Side-chain substitutions in a minibinder against an M15 family peptidase

The site on this M15 family peptidase from Enterobacteriaceae poses a mixed chemical problem. An exposed strand edge offers backbone hydrogen bonds, while the neighbouring loops present nonpolar side chains among polar and charged ones. A binder, here a 63-residue minibinder, has to accommodate both surfaces at once.

Target sequence: MSSYSYNHPLFGYVTYETAHTPAIFGDDITFTSGFNTDELSMIHIPQLAGITNFVSTIYFHNKAHNQLLSAFMEIENEGLLHHITNFNSVFNMRLRRPTNGKFSTLPSNHSFGIAIDINQGDGQNGISSAPLAPIFLKYGFGWGNSFTSPDPMHYEVNQFL

Starting binder sequence: METEIRERELDYKGRTYILEIEYNENDQIIEVIVQYEKGGKLVPLTDKEMEEMRDVLEEFLAQ

All structures and outcomes described here are model-based predictions, untested by experiment. Target residues are always labelled as such, and all others belong to the binder.

In the starting design, the third strand pairs with the target backbone: Ile30 with target Thr105, Val32 with target Phe103, and Val34 with target Gly101. On the binder's helix, Asp47 and Met50 meet the target stretch from Pro98 to Phe103, while Arg54, Leu57, Glu58 and Leu61 gather around target Phe25. Each trial modifies the best design so far, called the template, and is judged against it.

Trial 1. Ile30→Lys + Gln35→Arg — predicted call: better. Lys30 keeps the strand pairing with target Thr105, exchanges a hydrogen bond to target Ser104 for another to that threonine, and reaches target Leu106. Position 35 makes no lasting contact before or after. The gain plausibly arises at position 30, although the substitutions are not tested separately. Both enter the template.

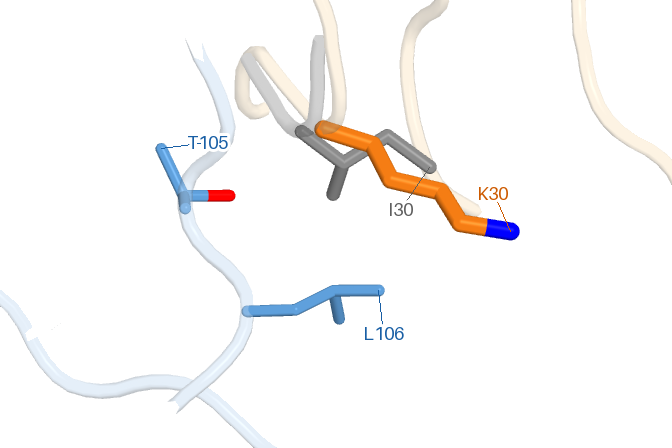
Ile30→Lys beside target Thr105 and Leu106, with the old side chain in gray, the new one in orange and target residues in blue. The close-ups each come from a single predicted structure, whose polar contacts are dashed; the description keeps to bonds found in a majority of the models.

Trial 2. Gln28→Tyr + Asp47→His is evaluated, and the result is predicted to bind far more loosely than the template. Gln28 had hydrogen-bonded to the backbone of target Ser3 and rested against target Tyr4. Asp47 had formed a salt bridge with target Arg97 and hydrogen bonds with target Thr99 and Asn100. The variant cannot be placed reliably, so a poor fit of the bulkier rings is only a conjecture.

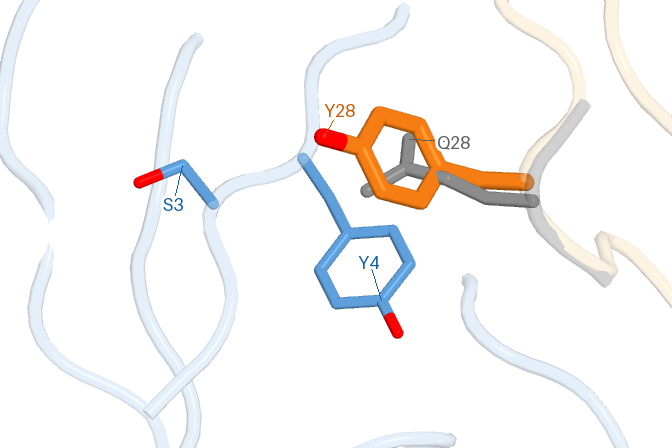
Gln28→Tyr with target Ser3 and Tyr4.

Trial 3. Checked in silico, Pro44→Asn + Asp47→Ser looks like a downgrade. Asn44 gains a hydrogen bond to the backbone of target Asn100, and Ser47 preserves the aspartate's hydrogen bonds. However, the salt bridge and the packing against target Thr99 disappear, and Met50 leaves target Lys102. Serine may offer too little surface to replace what is lost.

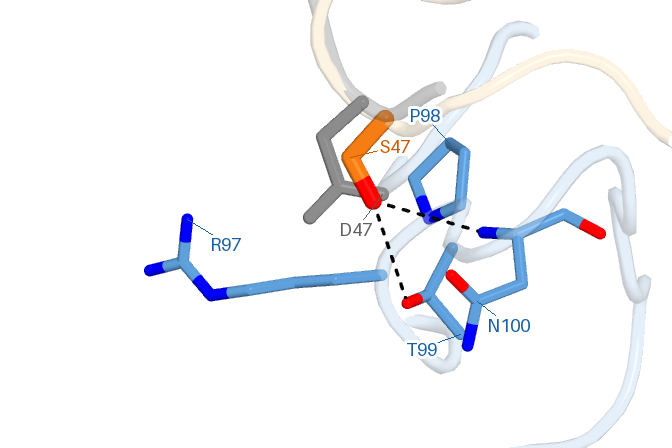
Asp47→Ser with target Arg97, Pro98, Thr99 and Asn100.

Trial 4. The binder bearing Arg54→Ala + Leu57→Glu is predicted to engage the target far less tightly than the template does. Both original side chains lay against target Phe25. Ala54 only grazes that ring, Glu57 lies against target Pro22 and Ile24 instead, and Glu58 loses its hold on this loop. Uncovering the ring while bringing a charge to nonpolar residues is a likely cost.

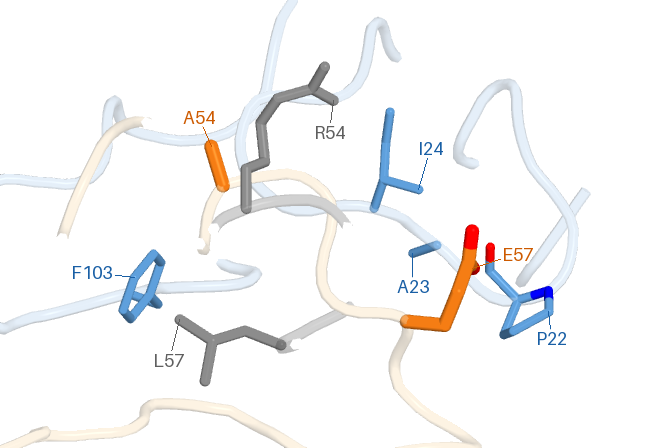
Arg54→Ala + Leu57→Glu with target Pro22, Ala23, Ile24 and Phe103, the old binder superimposed on the new pose.

Trial 5. Val34→Tyr + Pro44→Thr — predicted call: no real difference. Tyr34 retains the backbone pairing and extends to target Phe25, Thr44 settles against target Gly101, and Leu61 meets target Phe103. Meanwhile Met50 loses target Pro98 and Lys102, so gains and losses may cancel. The template is unchanged.

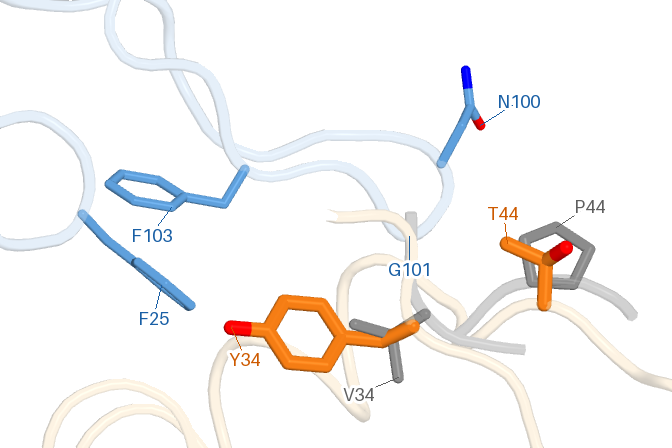
Val34→Tyr + Pro44→Thr with target Phe25, Asn100, Gly101 and Phe103.

Trial 6. Evaluation of Glu31→Lys + Arg54→Met predicts a much looser binder than the template. Glu31 had formed a salt bridge with target Lys102, and Arg54 had covered target Phe25. No dependable complex emerges. Setting lysine beside lysine could be repulsive, but that effect cannot be separated from the loss of Arg54.

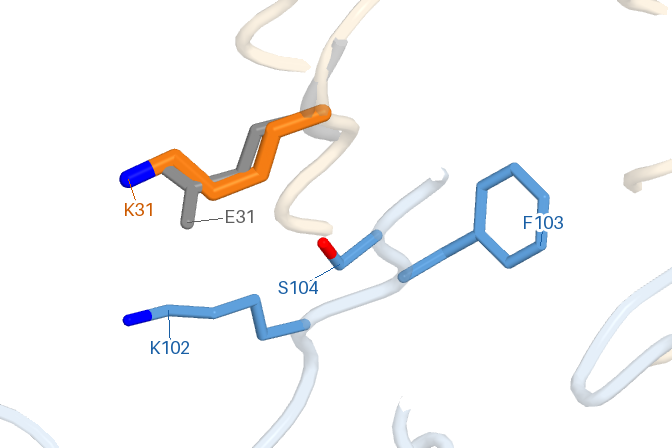
Glu31→Lys with target Lys102, Phe103 and Ser104, the variant superimposed on the earlier design's pose.

Trial 7. Checked computationally, Asp47→Val + Glu58→Ala looks like an upgrade. Val47 gives up the salt bridge with target Arg97 but lies against target Pro98, Thr99 and Asn100, with a backbone hydrogen bond to the last. Ala58 keeps contact with target Ile24 while releasing target Phe25. Elsewhere, Ile29 gains target Pro22, Glu51 gains target Pro98, and Arg54 gains target Ile24. Broader nonpolar contact, with fewer carboxylates to strip of water, may outweigh the lost polar bonds. Both substitutions join the template.

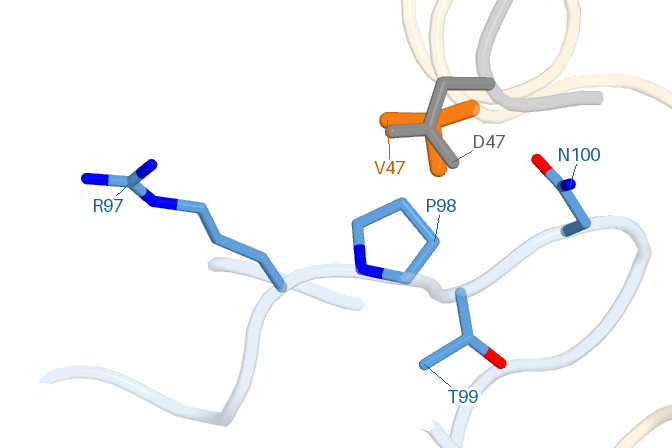
Asp47→Val with target Arg97, Pro98, Thr99 and Asn100.

Trial 8. With Glu31→Gln + Arg54→Val, the binder is expected to hold the target far less tightly than the template does. In the template, Arg54 lies along target Ile24 and Phe25, hydrogen-bonds to the latter's backbone and forms a salt bridge with target Asp27. Valine cannot supply those polar bonds, and glutamine removes a negative charge beside target Lys102. Either could matter, but the variant's binding geometry is unresolved.

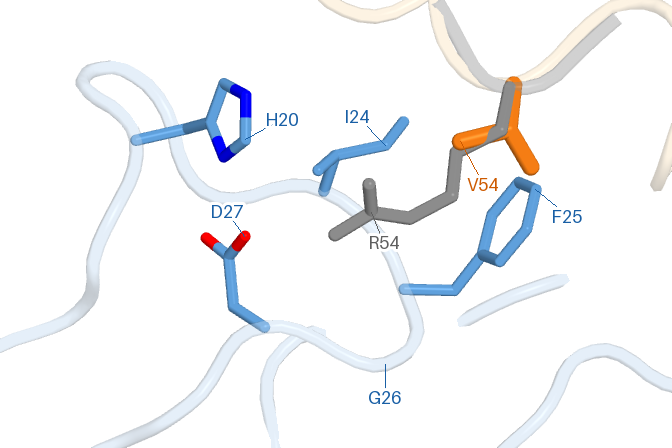
Arg54→Val with target Ile24, Phe25 and Asp27, the variant superimposed on the earlier design's pose.

Trial 9. Glu31→Asp + Met50→Val — predicted call: far worse. Glu31 had rested on target Lys102, while Met50 had spanned target Phe25, Pro98, Gly101, Lys102 and Phe103, linking both sides of the site. No trustworthy arrangement is found for the variant. Since charge is preserved, shorter reach is a reasonable suspect.

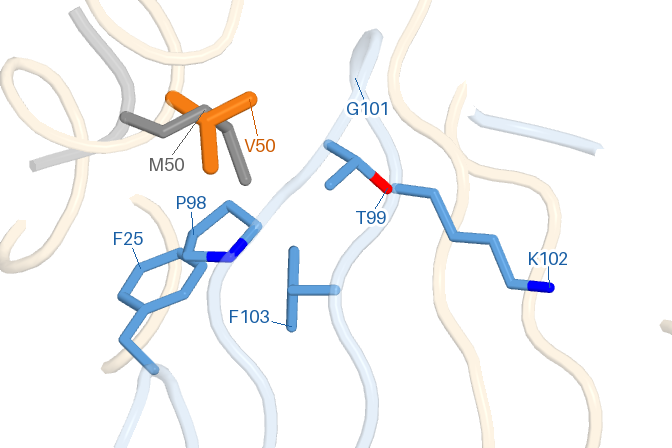
Met50→Val with target Phe25, Pro98, Gly101, Lys102 and Phe103.

Trial 10. Ile33→Ala + Arg54→Val is assessed, and its computed binding is much looser than the template's. Ala33 still touches target Lys102, and Val54 still touches target Phe25. The arginine's hydrogen bond and salt bridge are gone, however, and Val47 detaches from target Thr99 and Asn100. Nonpolar contact alone seems insufficient at position 54, though the smaller residue at 33 may contribute.

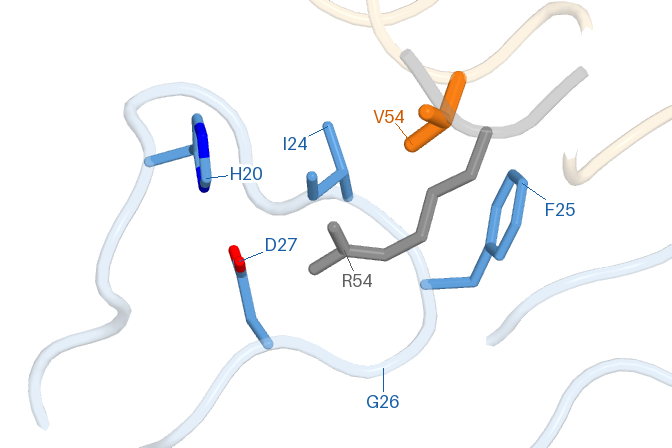
Arg54→Val with target His20, Ile24, Phe25, Gly26 and Asp27.

Trial 11. In silico, Leu45→Phe + Arg54→Gly looks like a large downgrade. Phe45 touches target Gly101 but lacks the leucine's backbone hydrogen bond to it, and Gly54 merely brushes target Phe25 and Phe103. The binder shifts, making some new contacts while Ile29 loses target Pro22 and Val47 loses target Thr99. Glycine removes the arginine's side-chain bonds and may also destabilize the helix.

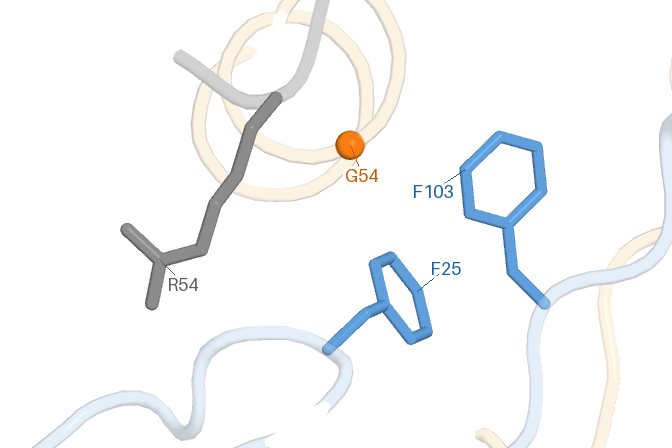
Arg54→Gly with target Phe25 and Phe103, the old binder superimposed on the new pose.

Trial 12. The binder carrying Val32→Trp + Ala62→Phe is modelled as engaging far less tightly than the template. Val32 had met target Phe103 through both backbone pairing and packing, whereas Ala62 had only skimmed target Thr21 and Pro22. Tryptophan may crowd the paired strands, but no reliable complex is available to confirm this.

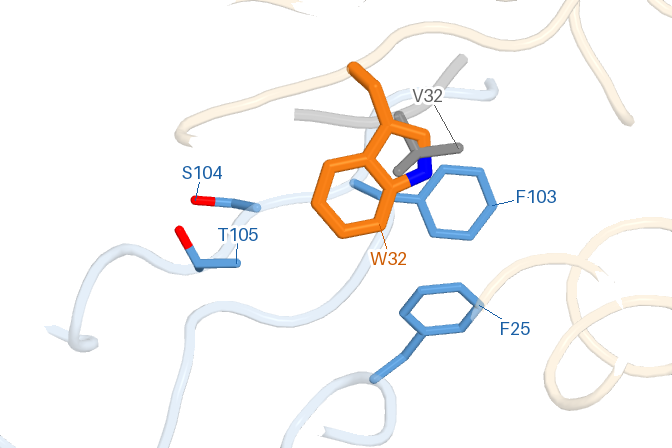
Val32→Trp with target Phe25, Phe103, Ser104 and Thr105.

Trial 13. Ile29→Pro + Lys30→Gln — predicted call: worse. Both positions still hydrogen-bond to target Thr105, and Gln30 adds contacts with target Ser104 and Leu106. Yet Pro29 lacks the isoleucine's contact with target Pro22, Glu31 turns from target Lys102 to target Ser104, and Met50 and Glu51 leave target Pro98. The added contacts apparently fail to repay the lost packing.

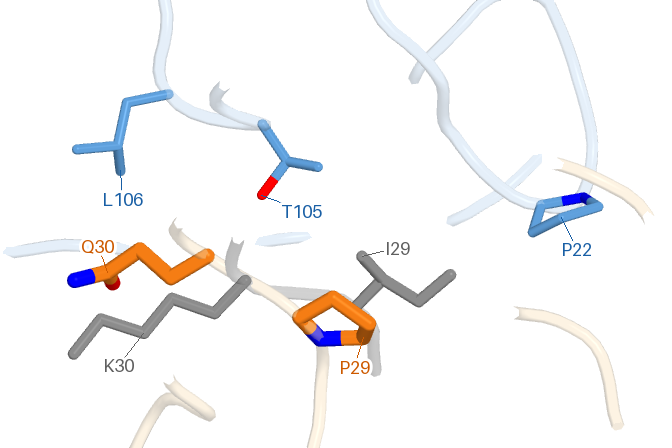
Ile29→Pro + Lys30→Gln with target Pro22, Thr105 and Leu106.

Trial 14. Gln28→Asn + Glu31→Phe is evaluated, giving a binder predicted to be far looser than the template. The shorter amide might not reach target Ser3 and Tyr4 as Gln28 did, and phenylalanine removes the acidic neighbour of target Lys102. Both explanations are tentative, because the variant's placement is uncertain.

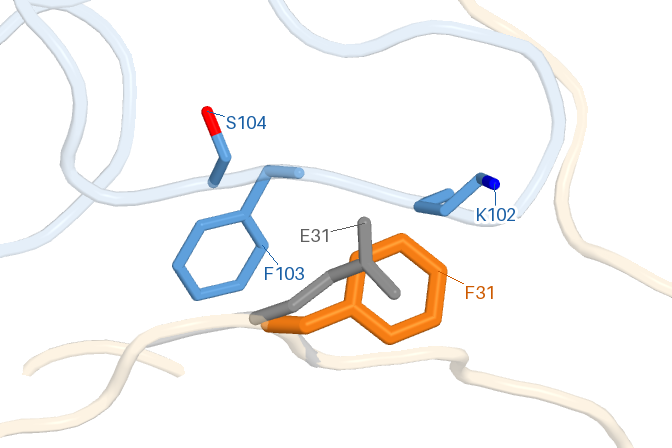
Glu31→Phe with target Lys102, Phe103 and Ser104, the variant superimposed on the earlier design's pose.

Trial 15. When modelled, Ile33→Phe + Ala62→Arg looks like a major downgrade. Phe33 keeps the contact with target Lys102 and adds target Gly101, while Arg62 rests on target Pro22, which alanine scarcely reached. Only the contact between Glu51 and target Pro98 is lost. These changes do not explain so large a decline.

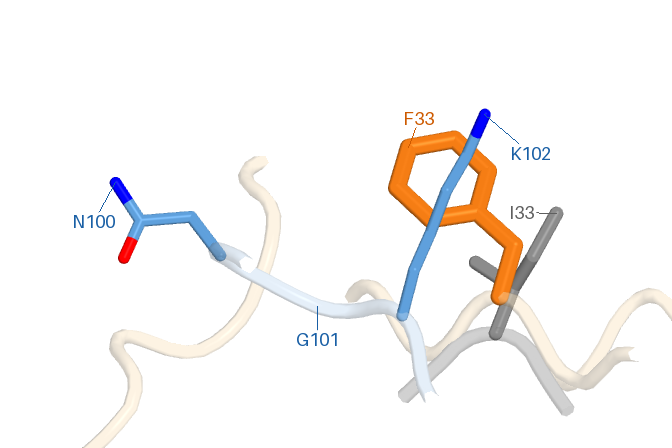
Ile33→Phe with target Asn100, Gly101 and Lys102.

Trial 16. The binder bearing Val47→Ile + Arg54→Leu is predicted to engage much less tightly than the template does. Ile47 keeps none of the valine's steady contacts. Leu54 meets target Phe25 and Phe103 but cannot reproduce the arginine's polar bonds, while Met50 loses target Phe25 and Glu51 loses target Pro98. The helix appears less well seated, despite the hydrophobic replacements.

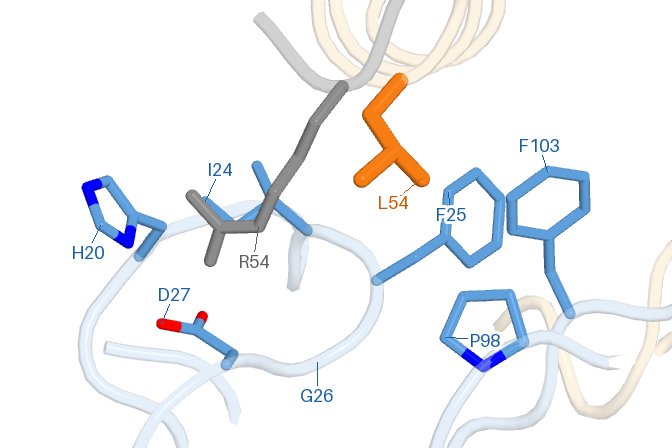
Arg54→Leu with target Ile24, Phe25, Asp27, Pro98 and Phe103.

Trial 17. Met50→Phe + Glu51→Leu — predicted call: far worse. Met50 had fitted among target Phe25, Pro98 and Phe103, with Glu51 also touching the proline. The variant has no well-defined bound position. A rigid ring may not suit the space that flexible methionine occupies, although the change at 51 could equally be responsible.

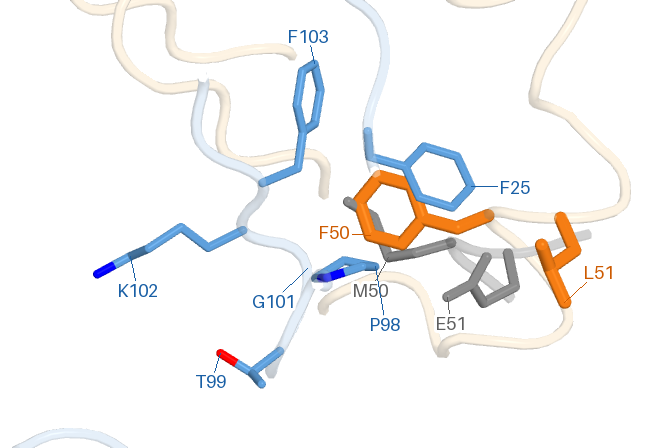
Met50→Phe + Glu51→Leu with target Phe25, Pro98, Lys102 and Phe103.

Trial 18. Assessment of Leu45→Val + Leu57→Glu predicts a far looser binder than the template. Leu45 had bonded through its backbone to target Gly101, and Leu57 had only lightly touched target Ile24 and Phe25. The new contacts cannot be assigned with confidence. As in trial 4, a carboxylate near this nonpolar patch may be unfavourable, or the leucines may support the binder's own fold.

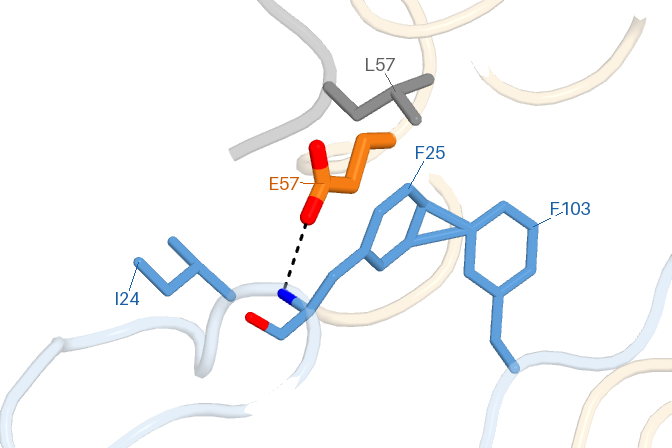
Leu57→Glu with target Ile24, Phe25 and Phe103.

Trial 19. Checked in silico, Val32→Ile + Glu51→Leu looks like a large downgrade. Ile32 preserves the valine's contacts with target Phe103, but Leu51 leaves target Pro98 and hardly reaches target Phe25. Ile29 loses target Pro22 and Val47 loses target Asn100. Peripheral gains, including a hydrogen bond from Asn26 to target Ser5, seem not to compensate for this weaker fit against the loops.

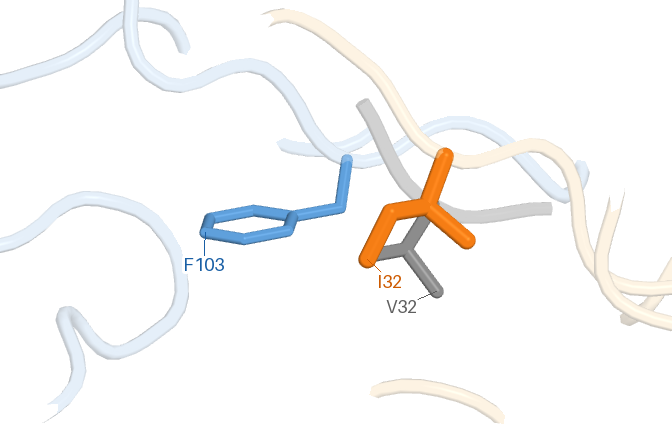
Val32→Ile with target Phe103.

The best design overall is the template from trial 7, which carries Ile30→Lys + Gln35→Arg + Asp47→Val + Glu58→Ala. It is predicted to be a far better binder than the starting design, and its interface is modelled with confidence.

Final binder sequence: METEIRERELDYKGRTYILEIEYNENDQIKEVIVRYEKGGKLVPLTVKEMEEMRDVLAEFLAQ

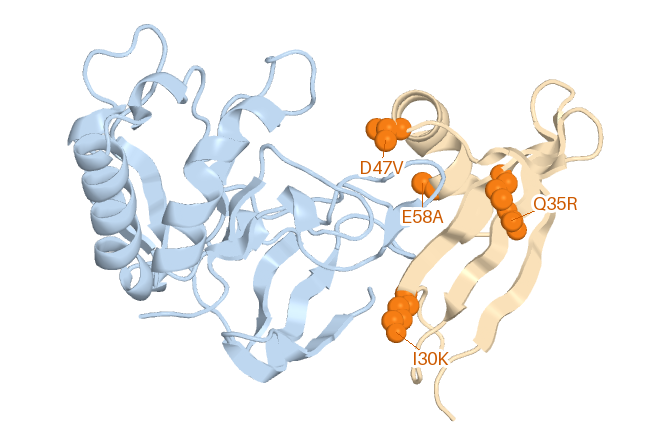
The whole final complex, with the target in pale blue, the binder in pale orange and side chains that differ from the start as orange spheres.

The predictions favour a binder that pairs a strand with target Gly101, Phe103 and Thr105 and lays a helix across the adjacent loops. Because substitutions come in pairs, preferences at single positions remain inferences. In and just before the strand, the favoured residues are glutamine at 28, isoleucine at 29, lysine at 30, glutamate at 31 beside target Lys102, and modest aliphatic side chains at 32 and 33. Position 34 binds through its backbone and can tolerate tyrosine, while Leu45 adds another backbone bond to target Gly101.

On the helix, the predictions favour compact, nonpolar valine at 47 together with alanine at 58, flexible methionine at 50, and glutamate retained at 51. Arginine suits position 54, where its hydrocarbon stem can cover target Ile24 and Phe25 while its charged tip reaches target Asp27, and every variant replacing it fares far worse. The same is true of every variant replacing Glu31. The predictions also argue against aromatic rings at 32, 33 or 50, a carboxylate at 57, and added contacts at the rim that come at the expense of the helix's fit against target Phe25 and Pro98.